# Fitting a nanobody to a DUF4248 protein

How does a binder cover a greasy surface while accommodating the charges scattered around it? This site on a DUF4248 domain-containing protein from Cytophagales mixes hydrophobic side chains with lysines and glutamates, across both helices and loops.

Target sequence: MKREITKTEETGNKPEIFVLKPYNHKQLADFYGVCWLTFQRWVKKHDEEIGKKNGHFYSIKQVLIIFKIFGMPKRFKVSLSEVEEMFKAA

Starting nanobody: EVQLVESGGGLVQPGRSLTLSCAASGFTITDYIVGWYRQAPGKQRELVAAIVVFRIDYRDSVKGRFTISRDNAKNSIYLQMNSLRPEDTALYYCAALGIYNTSLTYWGQGTQVTVSS

Predicted complex (target, then binder):
């Protein structure tokens, strides 16, 4: 039996699955809903904290710093197994 | 001086509830990934719940029964444990990992939770 469900539980709240992993500049800009150049300006203001990309990607450490500075994108989902790996590597 | 001080462990009957608390001093918990680990005798330590910035995740075996929370004003994290089972028996540790410096890792001493069958 299927009941019509209030907006708070099912149809409006299903997050997109984003994994905590390295992302490139465009992916992060898209997560924040801003264009590539706007995101570049944000990152440049915090250049010392964030650091340089490794090739085309921000590392997991850099992604976490970006999330701390600019906030979590609303649809980002965190994997517990990735958090365990970070504690192991520390 | 940096400290994580756990409290709230104890001996409880199956099906009962406990709330674990972890007070942090010497650092601001919002600058850290925070979580609860547990270790049963002879087993590897396992992460059961974590807060990453504003997102929370749980180990499948505790999902729906355990709730992690954070009180930024008290610089504390909590673990509400409901419907406790004998397999939840373990030493529970509060842990923190620095967002800006991931080599900064802090652990509490642990608080024992024993669920007697």
């Amino acid at each position: 039996m299927k009941r019509e469900i209030t907006k708070t539980e099912e149809t409006g709240n299903k997050p997109e699955i984003f994994v905590l992993k390295p992302y490139n500049h465009k992916q992060l800009a898209d997560f924040y809903g801003v264009c590539w150049l706007t995101f570049q300006r944000w990152v440049k203001k915090h250049d010392e904290e964030i650091g340089k990309k490794n090739g085309h990607f921000y590392s997991i450490k850099q992604v976490l710093i970006i999330f701390k500075i600019f906030g979590m994108p609303k649809r980002f989902k965190v994997s517990l197994s990735e958090v365990e790996e970070m504690f192991k590597a520390a | 001086e940096v400290q994580l001080v756990e409290s709230g462990g104890g001996l409880v009957q199956p099906g009962r509830s406990l709330t674990l608390s972890c007070a942090a001093s010497g650092f601001t918990i919002t600058d850290y990934i925070v979580g609860w680990y547990r270790q049963a005798p002879g087993k590897q330590r396992e992460l059961v719940a974590a807060i990453v910035v504003f997102r929370i995740d749980y180990r499948d075996s505790v999902k729906g029964r355990f709730t992690i929370s954070r009180d930024n004003a008290k610089n504390s994290i909590y673990l509400q444990m409901n419907s406790l089972r004998p397999e939840d028996t373990a030493l529970y540790y509060c842990a923190a990992l620095g967002i800006y410096n991931t080599s900064l890792t802090y652990w509490g001493q642990g608080t024992q939770v024993t669920v007697s069958s």

All structures and binding outcomes here are computed predictions, and none is measured in an experiment. Each round compares a variant with the baseline, the best design so far, which changes only when a replacement is kept. Numbering is sequential along each chain and follows no antibody scheme.

## Round 1: D57Y

Problem: The binder's Asp57, in CDR2, lies against target Leu80 and hydrogen-bonds to its backbone. Is D57Y worth synthesizing for tighter binding?

Solution: No, it is predicted to bind worse. The variant has no reliable pose, so its contacts are unknown, but an aromatic ring may be too bulky here.

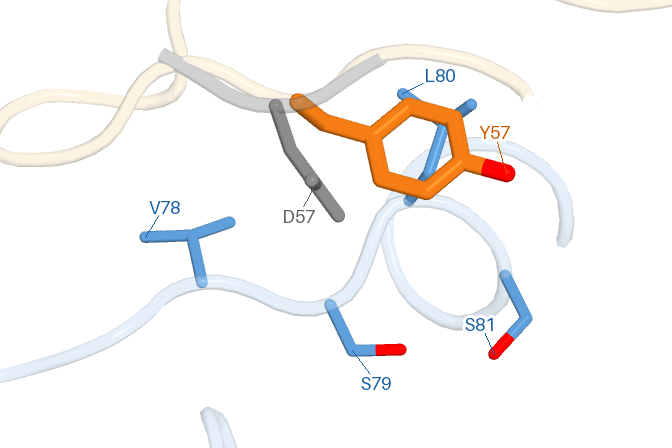
D57Y laid onto the baseline pose near target Val78, Ser79, Leu80 and Ser81, with the old side chain gray, the new one orange and target residues blue. Throughout, dashed lines are the polar contacts of just the one model drawn; the text follows the consensus of the predictions, so the two can differ.

## Round 2: R59I

Problem: Arg59 in CDR2 forms a salt bridge with target Glu84. Does R59I improve on the baseline?

Solution: No, predicted binding declines. The complex cannot be modelled with confidence. Isoleucine cannot pair with glutamate, though losing a flexible, polar side chain could matter apart from the bridge.

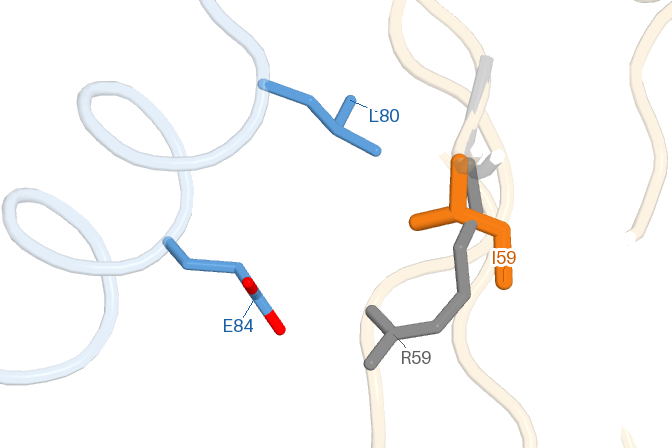
R59I laid onto the baseline pose beside target Leu80 and Glu84.

## Round 3: V52F

Problem: Val52 in CDR2 rests against target Val78. Does V52F bind less well than the baseline?

Solution: Yes, less well in the prediction. No dependable pose emerges. Both side chains are hydrophobic, so phenylalanine's size is the likelier difficulty.

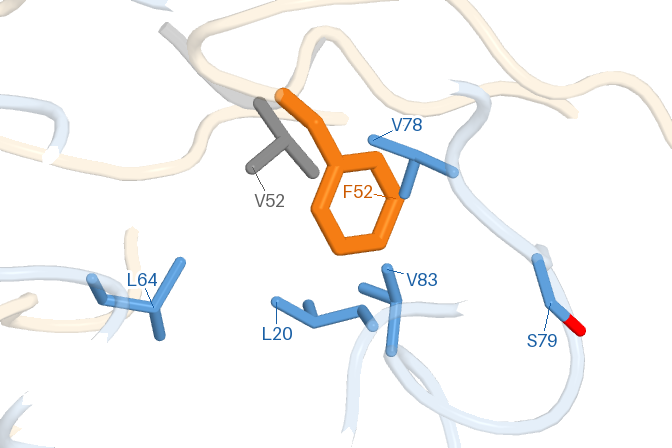
V52F laid onto the baseline pose among target Leu20, Leu64, Val78, Ser79 and Val83.

## Round 4: D31S

Problem: Asp31 in CDR1 makes a salt bridge with target Lys68. Does D31S enhance binding?

Solution: No, it reduces computed binding. The variant's placement is uncertain, but neutral serine is plausibly a poorer partner for lysine than a carboxylate is.

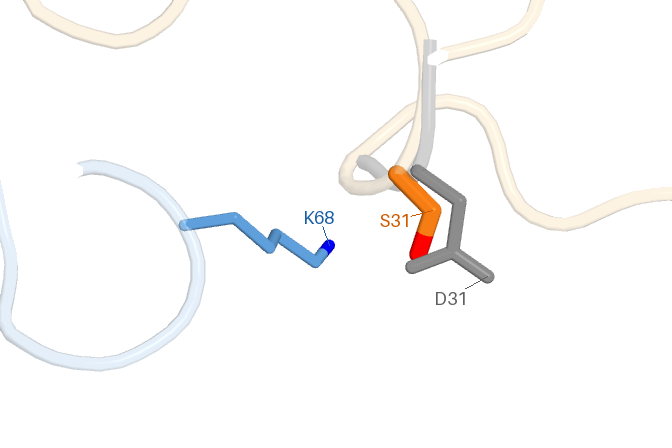
D31S laid onto the baseline pose next to target Lys68.

## Round 5: T102V

Problem: Thr102 in CDR3 only grazes target Met86 and Ala90. Does T102V leave the target bound more firmly?

Solution: No, the modelled hold is weaker. Valine swaps a hydroxyl for a methyl without adding reach, but with no trustworthy pose the cause remains open.

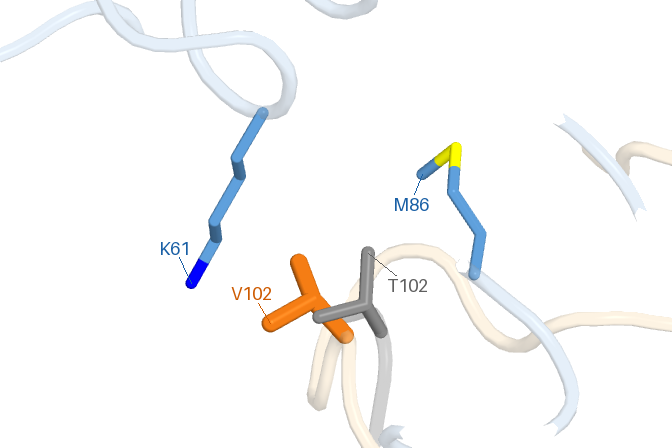
T102V laid onto the baseline pose near target Lys61 and Met86.

## Round 6: F54S

Problem: Phe54 in CDR2 leans on Met72 in a target loop. Is F54S worth making for tighter binding?

Solution: Yes, predicted binding is far better, and this variant becomes the baseline. Ser54 hardly reaches Met72, and binder Arg59 loses its salt bridge with target Glu84. These losses do not explain the gain, though a small, polar residue may let CDR2 settle more comfortably.

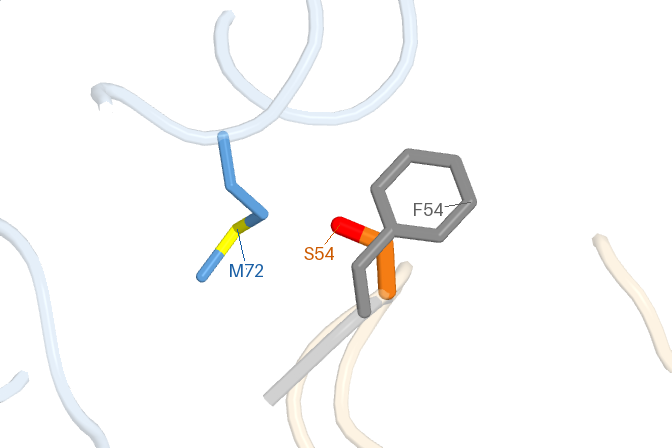
F54S beside target Met72.

## Round 7: L97D

Problem: Leu97 in CDR3 nestles against target Met86 and Phe87. Compared with the baseline, does L97D improve binding?

Solution: No, computed binding declines. Asp97 forms a salt bridge with target Lys61 and still meets Phe87, which gains contact with binder Ile33 but loses binder Trp107. The bridge probably cannot repay the cost of putting a charge on a hydrophobic patch.

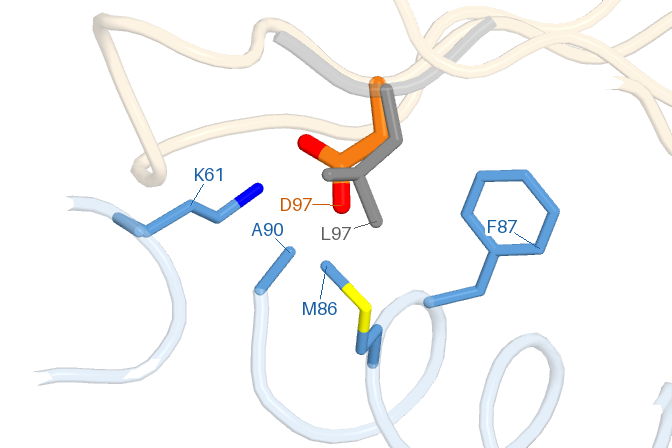
L97D among target Lys61, Met86, Phe87 and Ala90.

## Round 8: Y58H

Problem: Tyr58 in CDR2 merely brushes target Leu80. Does Y58H bind less well than the baseline?

Solution: No, it is predicted to bind about as well, and the baseline stands. Histidine's contact with Leu80 is just as faint, suggesting that neither ring contributes much.

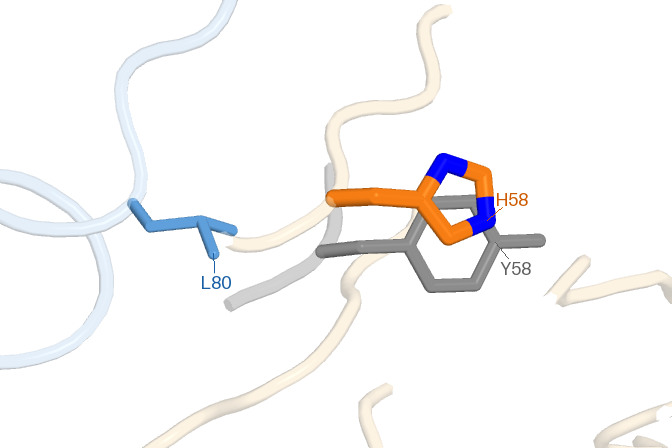
Y58H near target Leu80.

## Round 9: I56W

Problem: Ile56 in CDR2 has only marginal contact with target Val78. Does I56W enhance binding?

Solution: No, modelled binding is essentially unaltered, so isoleucine stays. Tryptophan also scarcely reaches Val78, and its extra bulk probably lies outside the interface.

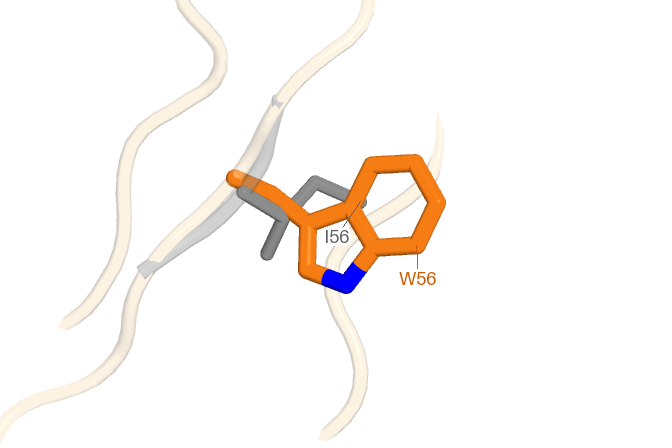
I56W, with no target residue close enough to be drawn.

## Round 10: T30E

Problem: Thr30 in CDR1 lies just within reach of target Lys68. Does T30E hold the target more firmly?

Solution: No, about as firmly in the prediction, and it is not kept. Glu30 gains a salt bridge with Lys68, while binder Thr105 loses contact with target Phe87. These changes may cancel, or the lysine may already be well served by binder Asp31.

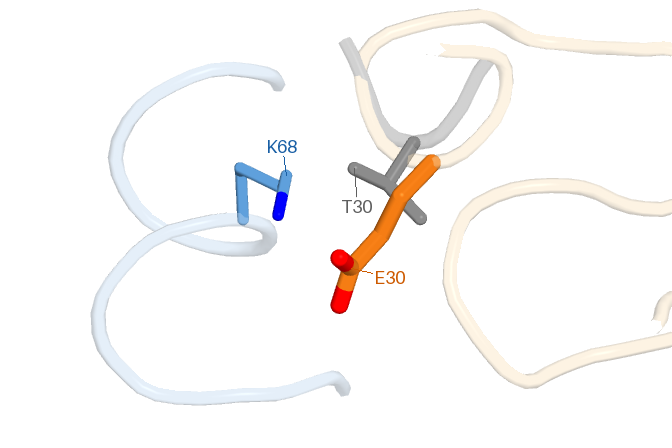
T30E next to target Lys68.

## Round 11: D57W

Problem: Asp57 in CDR2 now lies along target Val78, Ser79 and Leu80, still hydrogen-bonded to the Leu80 backbone. Is D57W worth synthesizing?

Solution: No, it is expected to bind far worse. No convincing pose is found. As with tyrosine, a large, rigid ring probably fits poorly against this stretch of the target.

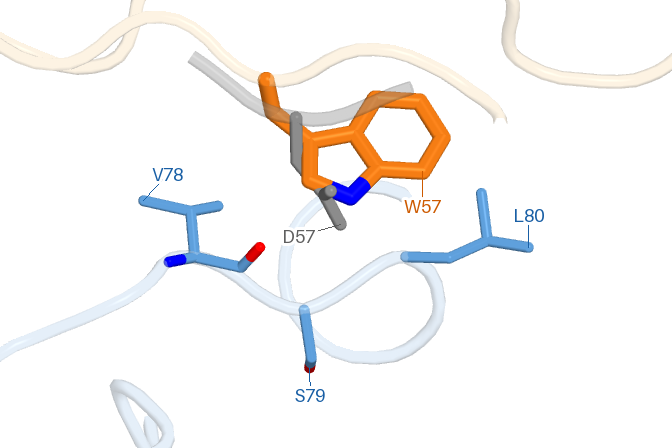
D57W with target Val78, Ser79 and Leu80.

## Round 12: D31P

Problem: Asp31 in CDR1 sits against target Lys68 and pairs with its charge. Does D31P improve binding?

Solution: No, predicted binding falls sharply. Pro31 hardly meets Lys68, and binder Ile33 loses contact with target Leu64. Like serine, proline removes the charge, a likely cause, and its rigid backbone may also distort the loop.

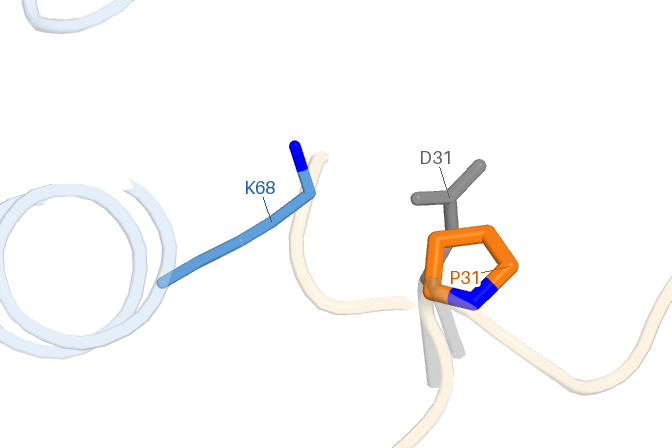
D31P beside target Lys68.

## Round 13: Y100V

Problem: Tyr100 in CDR3 hydrogen-bonds to target Glu49 and covers target Ile65 and Lys68. Does Y100V bind less well than the baseline?

Solution: Yes, computed binding is weaker. Val100 trades those contacts for a backbone hydrogen bond to target Lys61. Binder Arg59 regains its bridge with target Glu84, while binder Ile33 parts from target Leu64. Valine seems to lack the reach and polar tip that suit this spot.

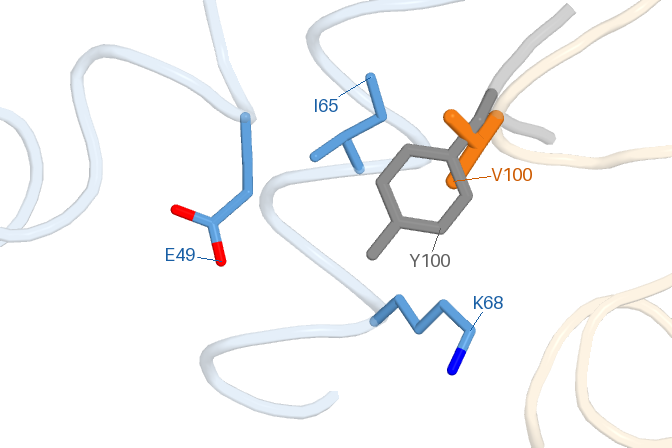
Y100V with target Glu49, Ile65 and Lys68.

## Round 14: Y100Q

Problem: The binder's Tyr100 again starts out spanning target Glu49, Ile65 and Lys68. Does Y100Q enhance binding?

Solution: No, it reduces predicted binding. Gln100 retains only the Ile65 contact, and binder Ile33 again loses target Leu64. Polarity alone appears insufficient, since tyrosine offers a broad ring as well as a hydroxyl.

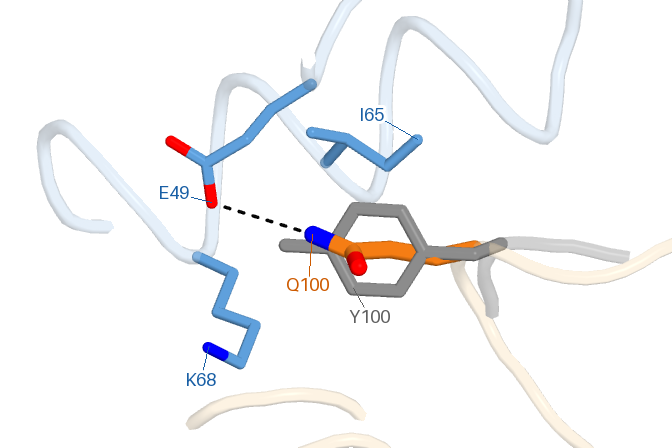
Y100Q with target Glu49, Ile65 and Lys68.

## Round 15: S54I

Problem: Ser54 in CDR2 just skims target Met72. Does S54I leave the target bound more firmly?

Solution: No, less firmly according to the prediction. Ile54 restores packing against Met72. Both isoleucine and phenylalanine make that contact and trail serine, suggesting that hydrophobic bulk here costs more than it returns.

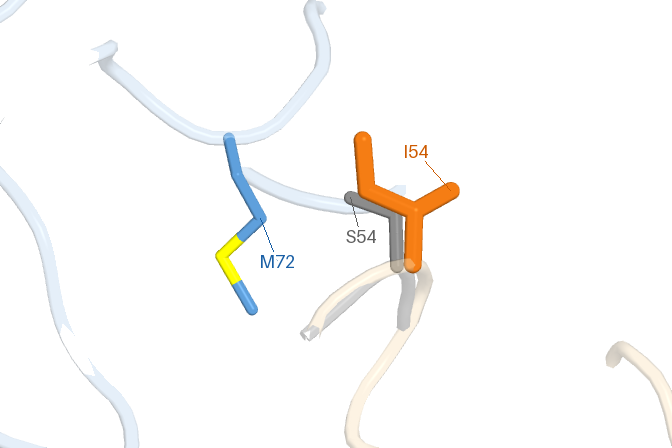
S54I beside target Met72.

## Round 16: A96Y

Problem: Ala96 in CDR3 makes only glancing contact with target Phe87. Is A96Y worth making for tighter binding?

Solution: Yes, it is predicted to bind better and becomes the baseline. Tyr96 still only grazes Phe87, so the contacts do not explain the gain. Support for the shape of CDR3 is one possibility.

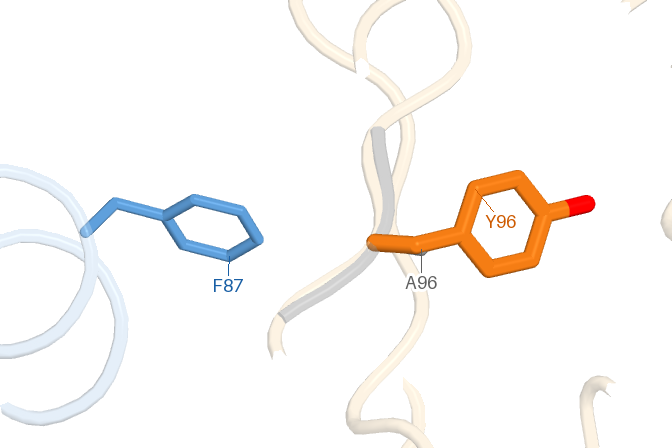
A96Y near target Phe87.

## Round 17: T102L

Problem: In this baseline, Thr102 in CDR3 rests on target Lys61 and Met86. Does T102L improve binding?

Solution: Yes, modelled binding improves, and the replacement is kept. Leu102 holds those contacts and adds target Ile60, although binder Ile33 loses target Leu64 and binder Ile99 loses target Lys68. Leucine's longer reach may explain why it helps where valine does not, but valine was tried on a different baseline.

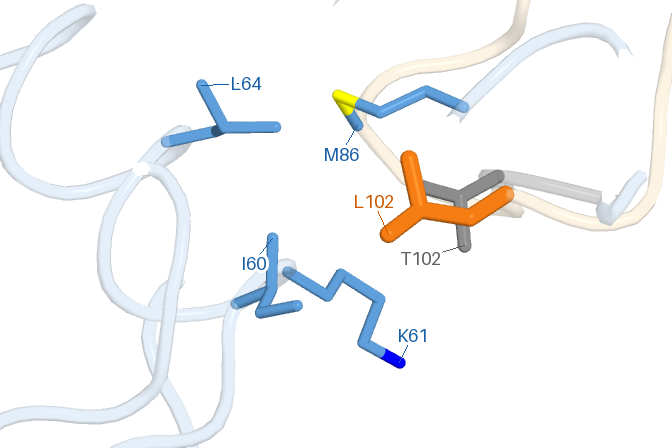
T102L among target Ile60, Lys61, Leu64 and Met86.

## Round 18: D57M

Problem: Asp57 in CDR2 contacts target Ser79 and Leu80 and hydrogen-bonds to the latter's backbone. Does D57M bind less well than the baseline?

Solution: No, predicted binding is on a par, and aspartate stays. Met57 lacks the hydrogen bond but lies against target Val78, Ser79 and Val83. Its flexible chain may find enough hydrophobic contact to compensate.

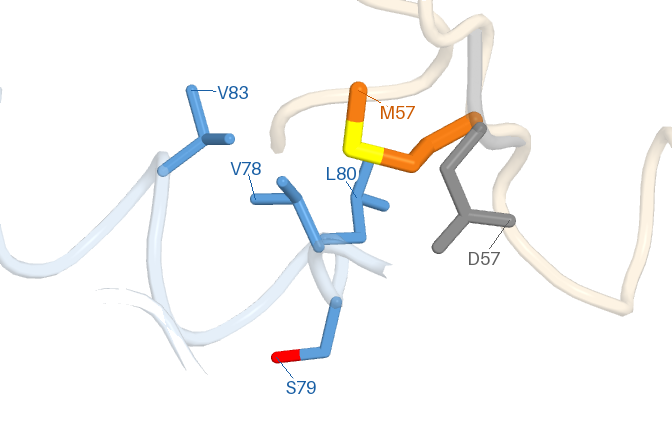
D57M with target Val78, Ser79, Leu80 and Val83.

## Round 19: D57F

Problem: The binder's Asp57 still meets target Ser79 and Leu80, with its hydrogen bond intact. Does D57F enhance binding?

Solution: No, it greatly reduces computed binding. Phe57 sits against target Val78 and Val83, and contacts shift elsewhere. Binder Val52 moves from Val78 to Val83, and binder Ile33 gains target Leu64 and Phe87. Binder Leu102 loses target Met86, and binder Thr105 loses Phe87. The rigid ring probably unsettles the wider interface in a way that methionine avoids.

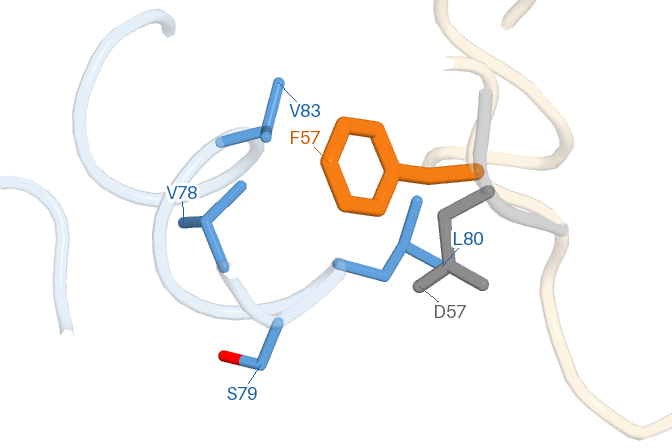
D57F with target Val78, Ser79, Leu80 and Val83.

## What this target wants from a binder

The best design is F54S+A96Y+T102L. It has a confidently modelled interface and is predicted to bind far better than the start.

Final nanobody: EVQLVESGGGLVQPGRSLTLSCAASGFTITDYIVGWYRQAPGKQRELVAAIVVSRIDYRDSVKGRFTISRDNAKNSIYLQMNSLRPEDTALYYCAYLGIYNLSLTYWGQGTQVTVSS

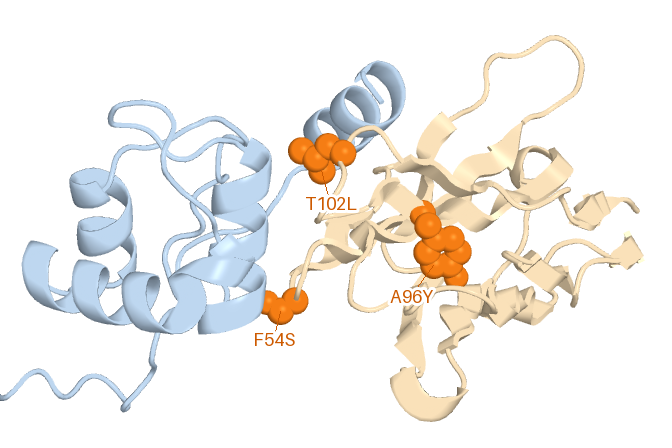
The whole final complex, with the target pale blue, the binder pale orange and the side chains of F54S+A96Y+T102L as orange spheres.

The predictions favor hydrophobic cover for the target's helices. Binder Ile33, Tyr37, Ala95, Leu97, Thr105 and Trp107 gather around target Met86 and Phe87. Binder Leu47 covers target Leu80 and Val83, and binder Ile99 meets target Leu64 and Ile65. Leucine at binder position 102 extends this cover to target Ile60, while tyrosine at 96 is favored for reasons the contacts leave unclear.

Polar contacts complete the fit. The predictions favor aspartate at binder position 31, facing target Lys68, and tyrosine at 100, reaching target Glu49. Binder Arg55, never varied here, hydrogen-bonds to the backbone of a target loop. Elsewhere in CDR2, they prefer compact valine at 52, small polar serine at 54, aspartate or flexible methionine at 57, and arginine over isoleucine at 59, even though the best design lacks that arginine's salt bridge.

The predictions argue against aromatic rings at binder positions 52 and 57, hydrophobic bulk at 54, a negative charge at 97 and valine at 102. The replacements tried at 30, 56 and 58 make little computed difference. An added contact seems to help only when the side chain also suits the space and chemistry around it.